# Nanobody substitutions against beta-hydroxyacyl-ACP dehydratase

The target is beta-hydroxyacyl-ACP dehydratase from Actinomycetes.

Target sequence: MLEYADLTAILPHRHPILQVDRVLEVEPGRRIVATKAVTGTEPCFAGLAEGLPQSAYAYPAALIVESLGQAGAVLWLLSAQAGGETPEGTLVFGAARDFEFLGAAYPGDVLRHEVVVESLKPNSAVMRGETWVGERRIAVVGSMLAVARPDTELAAGPTG

Starting nanobody, numbered sequentially along the chain: EVQLVESGGGLVKPGGSLRLSCAASGFSIKVRPLAWFRQAPGKEREFVSAIRYDGKTKYADSVKGRFTISRDNAKNSLYLQMNSLRAEDTAVYYCAAKATINRRGWGPENFDYWGQGTLVTVSS

The two are predicted to dock like this:
Amino acid sequence: MLEYADLTAILPHRHPILQVDRVLEVEPGRRIVATKAVTGTEPCFAGLAEGLPQSAYAYPAALIVESLGQAGAVLWLLSAQAGGETPEGTLVFGAARDFEFLGAAYPGDVLRHEVVVESLKPNSAVMRGETWVGERRIAVVGSMLAVARPDTELAAGPTG
Amino acid sequence: EVQLVESGGGLVKPGGSLRLSCAASGFSIKVRPLAWFRQAPGKEREFVSAIRYDGKTKYADSVKGRFTISRDNAKNSLYLQMNSLRAEDTAVYYCAAKATINRRGWGPENFDYWGQGTLVTVSS
């Protein structure tokens, strides 16, 4: 179990963009289960008109994917620290692909992110993730790529 | 308030031993890489040893086999057991921690929290 304070030691994200609250389980190099509570005080609900139906308060799909990606970043950062002689460098969470949006979350729901490593190398990982609310799967990210980039000045002129 | 407080420094004869402690408060060490650095008078601060969250360790060549780093997450503390001490081990010893782990590296620029230091003097 990792608490929010532990996540601030792992991720560079801070309020209001740190969007993982807790890690329930982590097996470095293999898998993570993390959670994000959705509340009525989320910034994404600010300034909405009065009288809207419940559907207007769905937590945005882009934020669900961001939260899931941060769970994947935790897994990557812990997995990259678990190796033997680990090269110096900056750990970067890269592209995500193959999105499926299967349902919605609302204030009072808890997002449960389940991310697994499909390929792990000293300087890269490929992962896939799913987000659940209770027994309902609401989102899938089929491929997430994470890498380590060297910090050396000899990388002057690396291509983006 | 984030603090790291070293203790256990002192005067010791060559060949002797000391155990340094570093108590962290205001944050948890649980997932953080932790390190010991030292600085002799007139010299730059140099890496001594590090320990990762998963228990893996790294040592400077000059101390390998003589020094042992350890951590106790329940006590929120870092330790350095120093054996077979030599005159060149005389320095102020600092413990250090990272705010986040998104950068790999053991240089002092990769650490964000520092203690005030504890003096170790190895003299006949």

All structures here are predicted, and the binding outcomes are scored from their interfaces rather than measured.

1. Q: What does R32E, a charge reversal in the binder's CDR1, do? A: Predicted binding is weaker than for the start, which remains the current lead. R32 rests against target A9, whereas the glutamate design cannot be placed reliably. The shorter, acidic side chain may cover that helix residue less well.

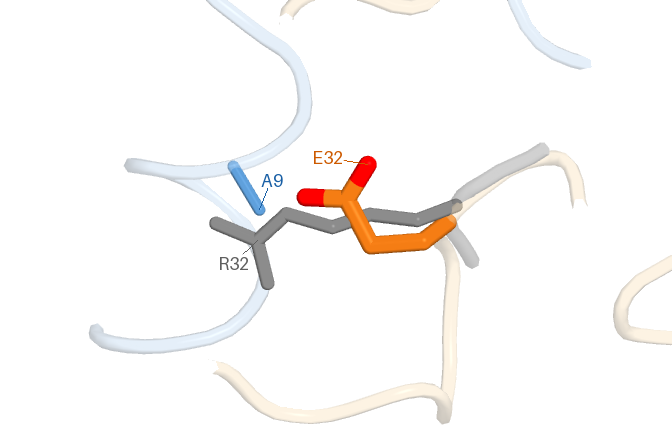
R32E beside target A9, with the old side chain gray, the new one orange and the target blue. Each close-up shows one of several predicted models, with close polar atoms joined by dashes; some don't hold up in repeat predictions, and the text doesn't count them.

2. Q: How does G105K in CDR3 fare? A: It is inferior by the score. Binder G105 only grazes target E88, and with lysine no dependable complex emerges. Although lysine could in principle pair with that acid, the loop may need glycine's small size or backbone freedom.

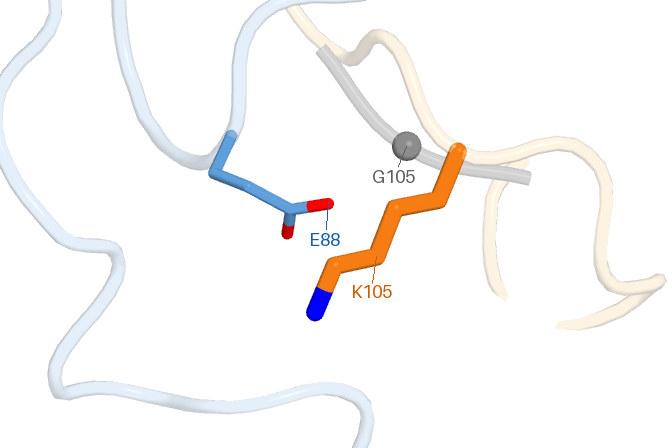
G105K near target E88.

3. Q: What follows from R104V in CDR3? A: Computed binding goes down. Binder R104 hydrogen-bonds to target N123 and the backbone of A80, P87, G89 and P122, and lies against P87, E88 and L91. Valine lacks both the reach and the side-chain donors, which probably explains why its design has no clear docking position.

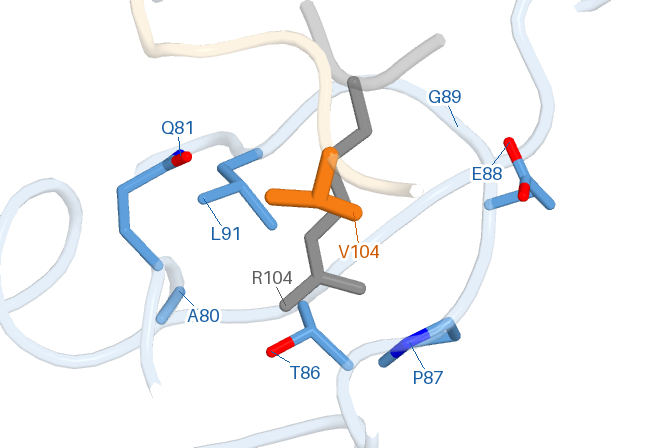
R104V among target A80, P87, E88, G89 and L91.

4. Q: How does R103D, a charge reversal in CDR3, compare with the start? A: Its predicted binding is weaker. Binder R103 forms a salt bridge with target D151. Aspartate would set one acid against another, a plausible cause, though the new complex is too uncertain to confirm it.

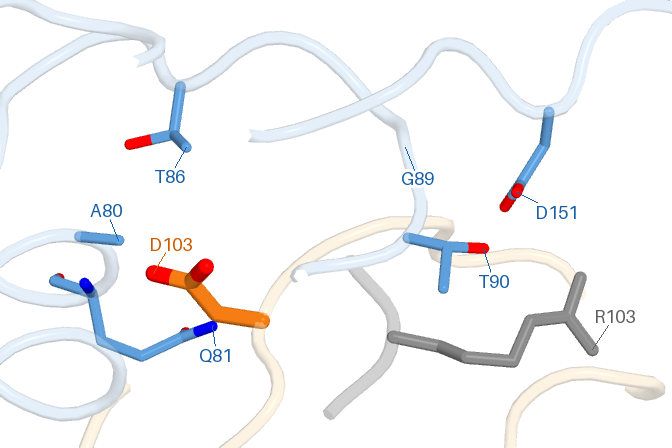
R103D laid onto the earlier pose, near target T86, G89, T90 and D151.

5. Q: What happens with T100R in CDR3? A: The design is inferior by the score, so the start is still the current lead. Binder T100 lightly brushes target T8, A9, I10, L11 and R14. Arginine gives no trustworthy placement, perhaps because it crowds this stretch or is repelled by R14.

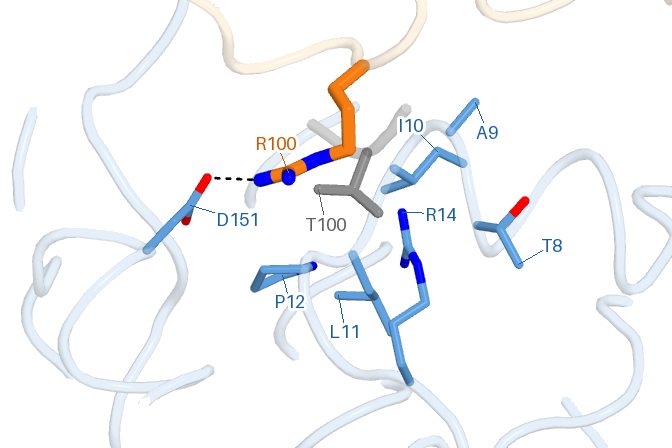
T100R with target T8, A9, I10, L11 and R14.

6. Q: What is the effect of N102L in CDR3? A: Computed binding goes up, and this design becomes the current lead. Binder N102 sits against target P12 and shares a backbone hydrogen bond with L91. Leucine keeps P12, gives up that bond and reaches L77, suggesting that this nonpolar patch prefers a hydrocarbon side chain. The binder also shifts: T100 and I101 gain hydrogen bonds to target A9 and T86 respectively, R104 meets target E85, and K30 loses its salt bridge to target D6.

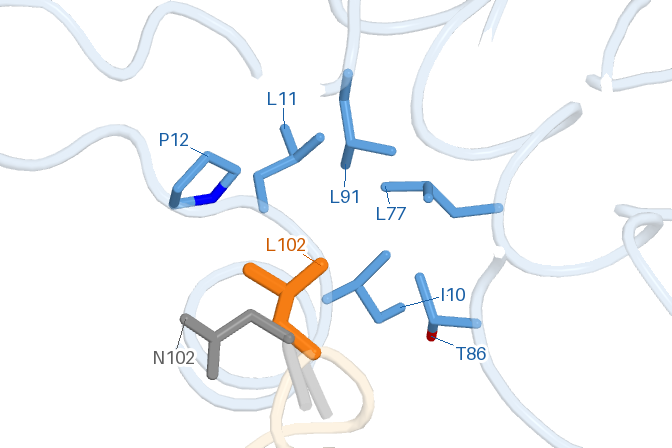
N102L with the old binder laid onto the new pose, near target P12, L77 and L91.

7. Q: With N102L in place, what does R52N in CDR2 do? A: Predicted binding is about the same, and the substitution is not kept. Arginine leans on target Q81 and G84, while asparagine hydrogen-bonds to the Q81 backbone. As the pose moves, binder K30 regains its salt bridge to target D6, but V31 leaves target L2 and D6, and T100 loses its bond to target A9. These changes may roughly cancel.

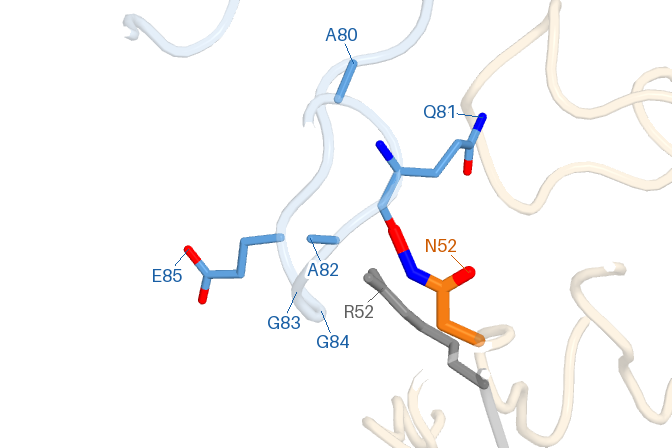
R52N beside target Q81, G83 and G84.

8. Q: How does G105L in CDR3 compare with the current lead? A: It is inferior by the score. The backbone of binder G105 now hydrogen-bonds to target E85, and leucine leaves the binding mode unresolved. Since both a charged and a nonpolar replacement do poorly, the loop probably depends on glycine's compactness or flexibility.

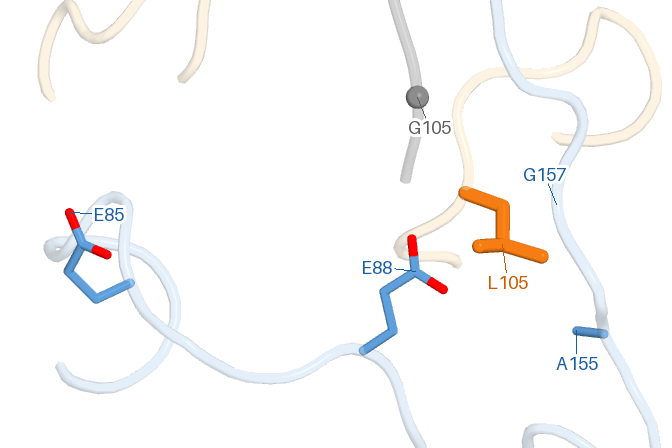
G105L near target E85 and E88.

9. Q: What comes of D54G in CDR2? A: Predicted binding is stronger, making D54G/N102L the current lead. Binder D54 has no consistent target contact, and glycine only skims target A82. Binder K56 gains contact with target G84, while V31 loses target D6, and Y53 and I101 lose hydrogen bonds. These contacts do not explain the gain; removing a charge or freeing the loop backbone may contribute.

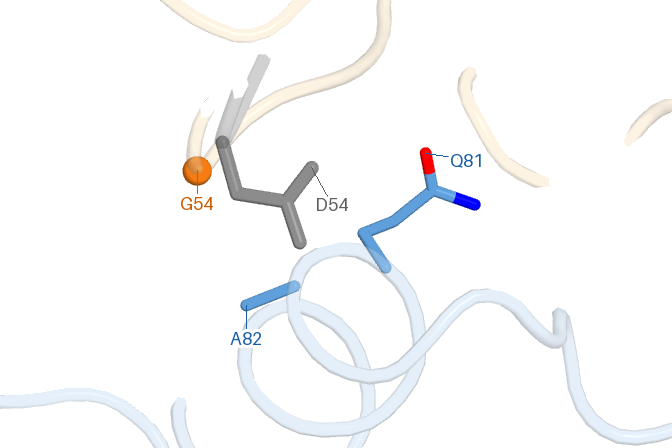
D54G near target Q81 and A82.

10. Q: How does Y53K in CDR2 fare? A: Computed binding goes down sharply. The binder's tyrosine lies across target P28, L78 and Q81, whereas lysine retains only L78. A broad ring seems to cover this largely nonpolar surface better than a thin, charged chain, and a restored salt bridge between binder K30 and target D6 does not compensate.

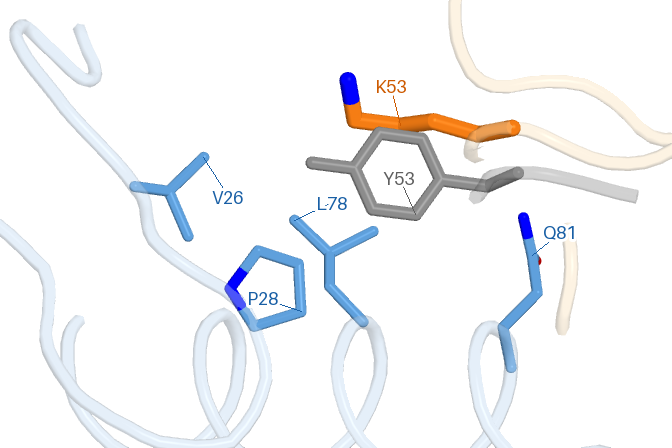
Y53K with target V26, P28, L78 and Q81.

11. Q: What does I101Q in CDR3 change? A: Predicted binding becomes weaker. Binder I101 nestles against target I10, L77 and Q81, with a backbone hydrogen bond to A9. In a shifted pose, glutamine keeps I10 and hydrogen-bonds to A9 and Q81, but loses L77. Polar bonds appear to be a poor exchange for nonpolar packing here.

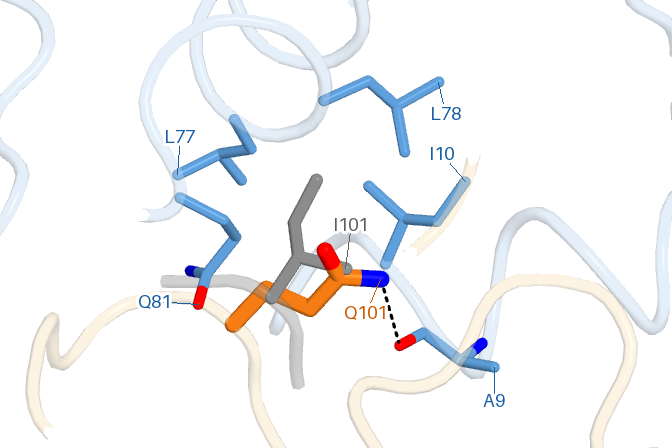
I101Q with the old binder laid onto the new pose, among target A9, I10, L77 and Q81.

12. Q: What is the result of V31M in CDR1? A: The design is far inferior by the score. Valine touches target L2, I10 and L78, and methionine keeps these and adds D6. Elsewhere, binder K30, Y53 and K56 lose target L2, P28 and G84 respectively, while CDR3 gains polar contacts. The longer side chain may disturb the seating of CDR1 and CDR2, though the contacts do not clearly account for so large a drop.

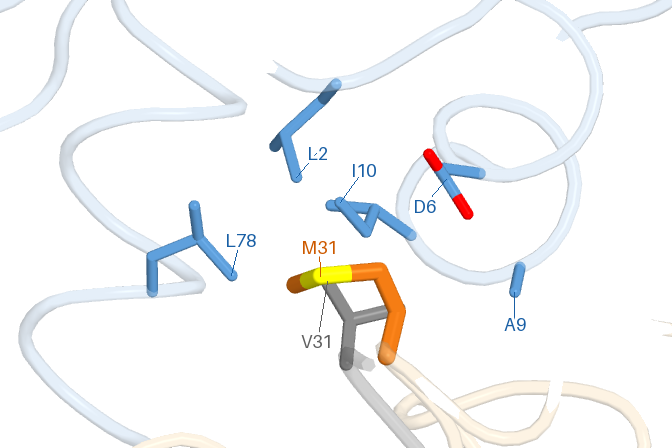
V31M among target L2, D6, I10 and L78.

13. Q: How does I101N in CDR3 compare with the current lead? A: Computed binding goes down. Asparagine makes only glancing contact with target I10, L77 and Q81, where isoleucine packs. The binder moves, with R32 leaving target A9 and R52 leaving target G84, although K30 and V31 gain target D6. As with glutamine, an amide seems ill suited to this site.

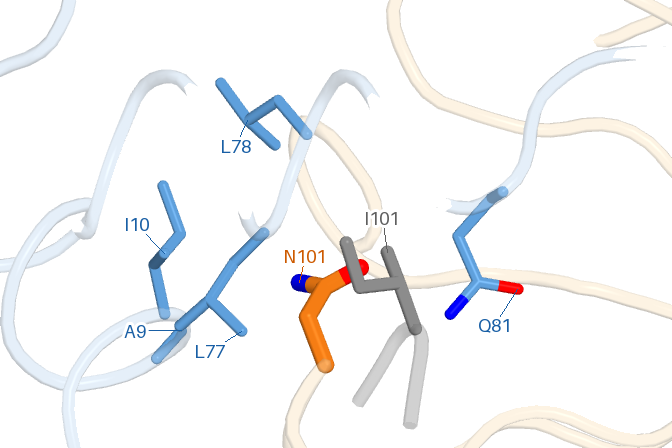
I101N among target A9, I10, L77, L78 and Q81.

14. Q: What about I101W at the same position? A: Predicted binding is much weaker. Isoleucine's fit against target I10 and L77 gives way to a complex that cannot be modelled with confidence. Tryptophan is probably too bulky, so size appears to matter here as well as nonpolar character.

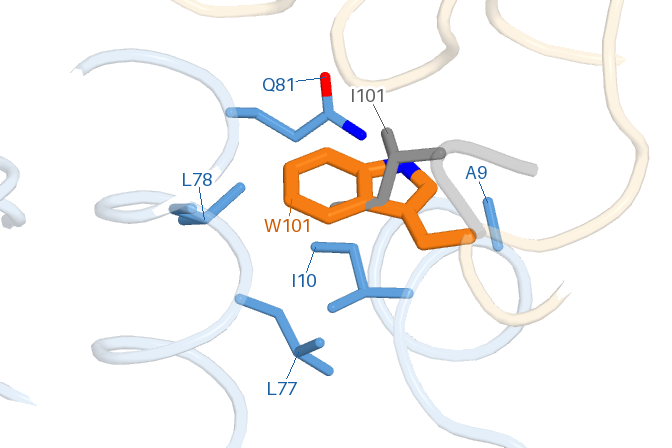
I101W among target A9, I10, L77, L78 and Q81.

15. Q: What does R32W do in CDR1? A: Computed binding goes down steeply. Binder R32 lies against target A9, but the tryptophan design finds no convincing placement. Taken with R32E, this suggests that the helix surface suits a long, flexible, positive side chain better than an acid or a rigid ring.

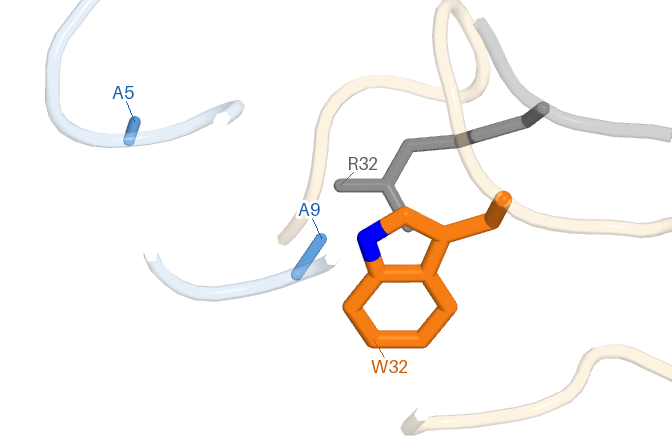
R32W beside target A5 and A9.

16. Q: What follows from Y53V in CDR2? A: The design is inferior by the score, leaving D54G/N102L as the current lead. Valine keeps target Q81 but loses the tyrosine's contacts with P28 and L78, and gains by binder K30 and V31 at target D6 do not offset this. Valine is nonpolar but probably too short to span the patch.

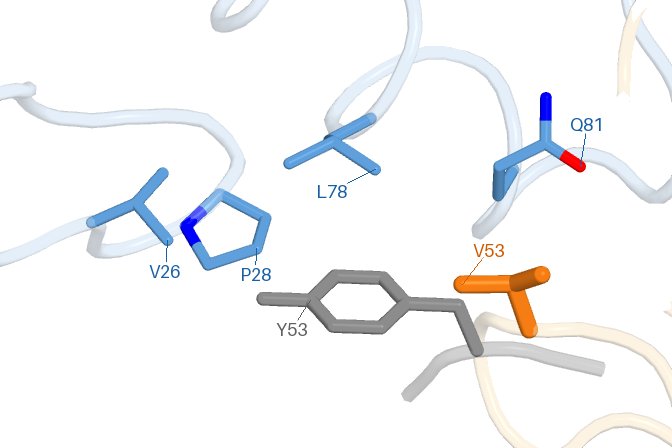
Y53V with target V26, P28, L78 and Q81.

17. Q: With D54G/N102L in place, what does R52N in CDR2 do? A: Predicted binding is much stronger, and this design becomes the current lead. Arginine touches target G84 and hydrogen-bonds to its backbone, while asparagine bonds to the backbone of both Q81 and G84. Binder I101 regains its bond to target T86, and R104 trades packing on T86 for packing and a salt bridge with target E85. The compact amide may fit better where the target helix turns into a loop. The same substitution is neutral in design 7, so its benefit appears to depend on D54G.

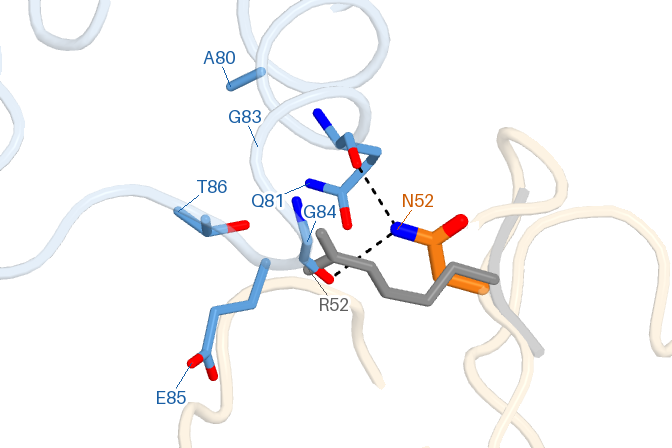
R52N beside target Q81, G84, E85 and T86.

The best design overall is R52N/D54G/N102L, which is far superior to the start by the score.

Final sequence: EVQLVESGGGLVKPGGSLRLSCAASGFSIKVRPLAWFRQAPGKEREFVSAINYGGKTKYADSVKGRFTISRDNAKNSLYLQMNSLRAEDTAVYYCAAKATILRRGWGPENFDYWGQGTLVTVSS

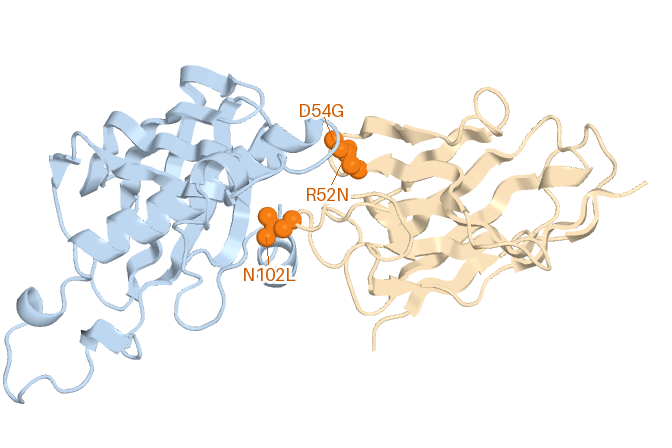
The whole final complex, with the target pale blue, the binder pale orange and the R52N/D54G/N102L positions as orange spheres.

The predictions favor a binder that covers the target's nonpolar surface with side chains of the right size: V31 on target L2 and I10, I101 on target I10 and L77, L102 on target P12 and L77, and the Y53 ring across target P28, L78 and Q81. Along the target's Q81 to E88 stretch they favor polar partners, namely a short amide at binder position 52, accompanied by glycine at 54, and a long arginine at 104 that pairs with target E85.

They also favor keeping binder R32 and T100 against target A9, glycine at 105, and arginine over aspartate at 103. The changes to avoid are added bulk at 31, 100 or 105, an amide or a large ring at 101, lysine or valine at 53, glutamate or tryptophan at 32, and valine at 104.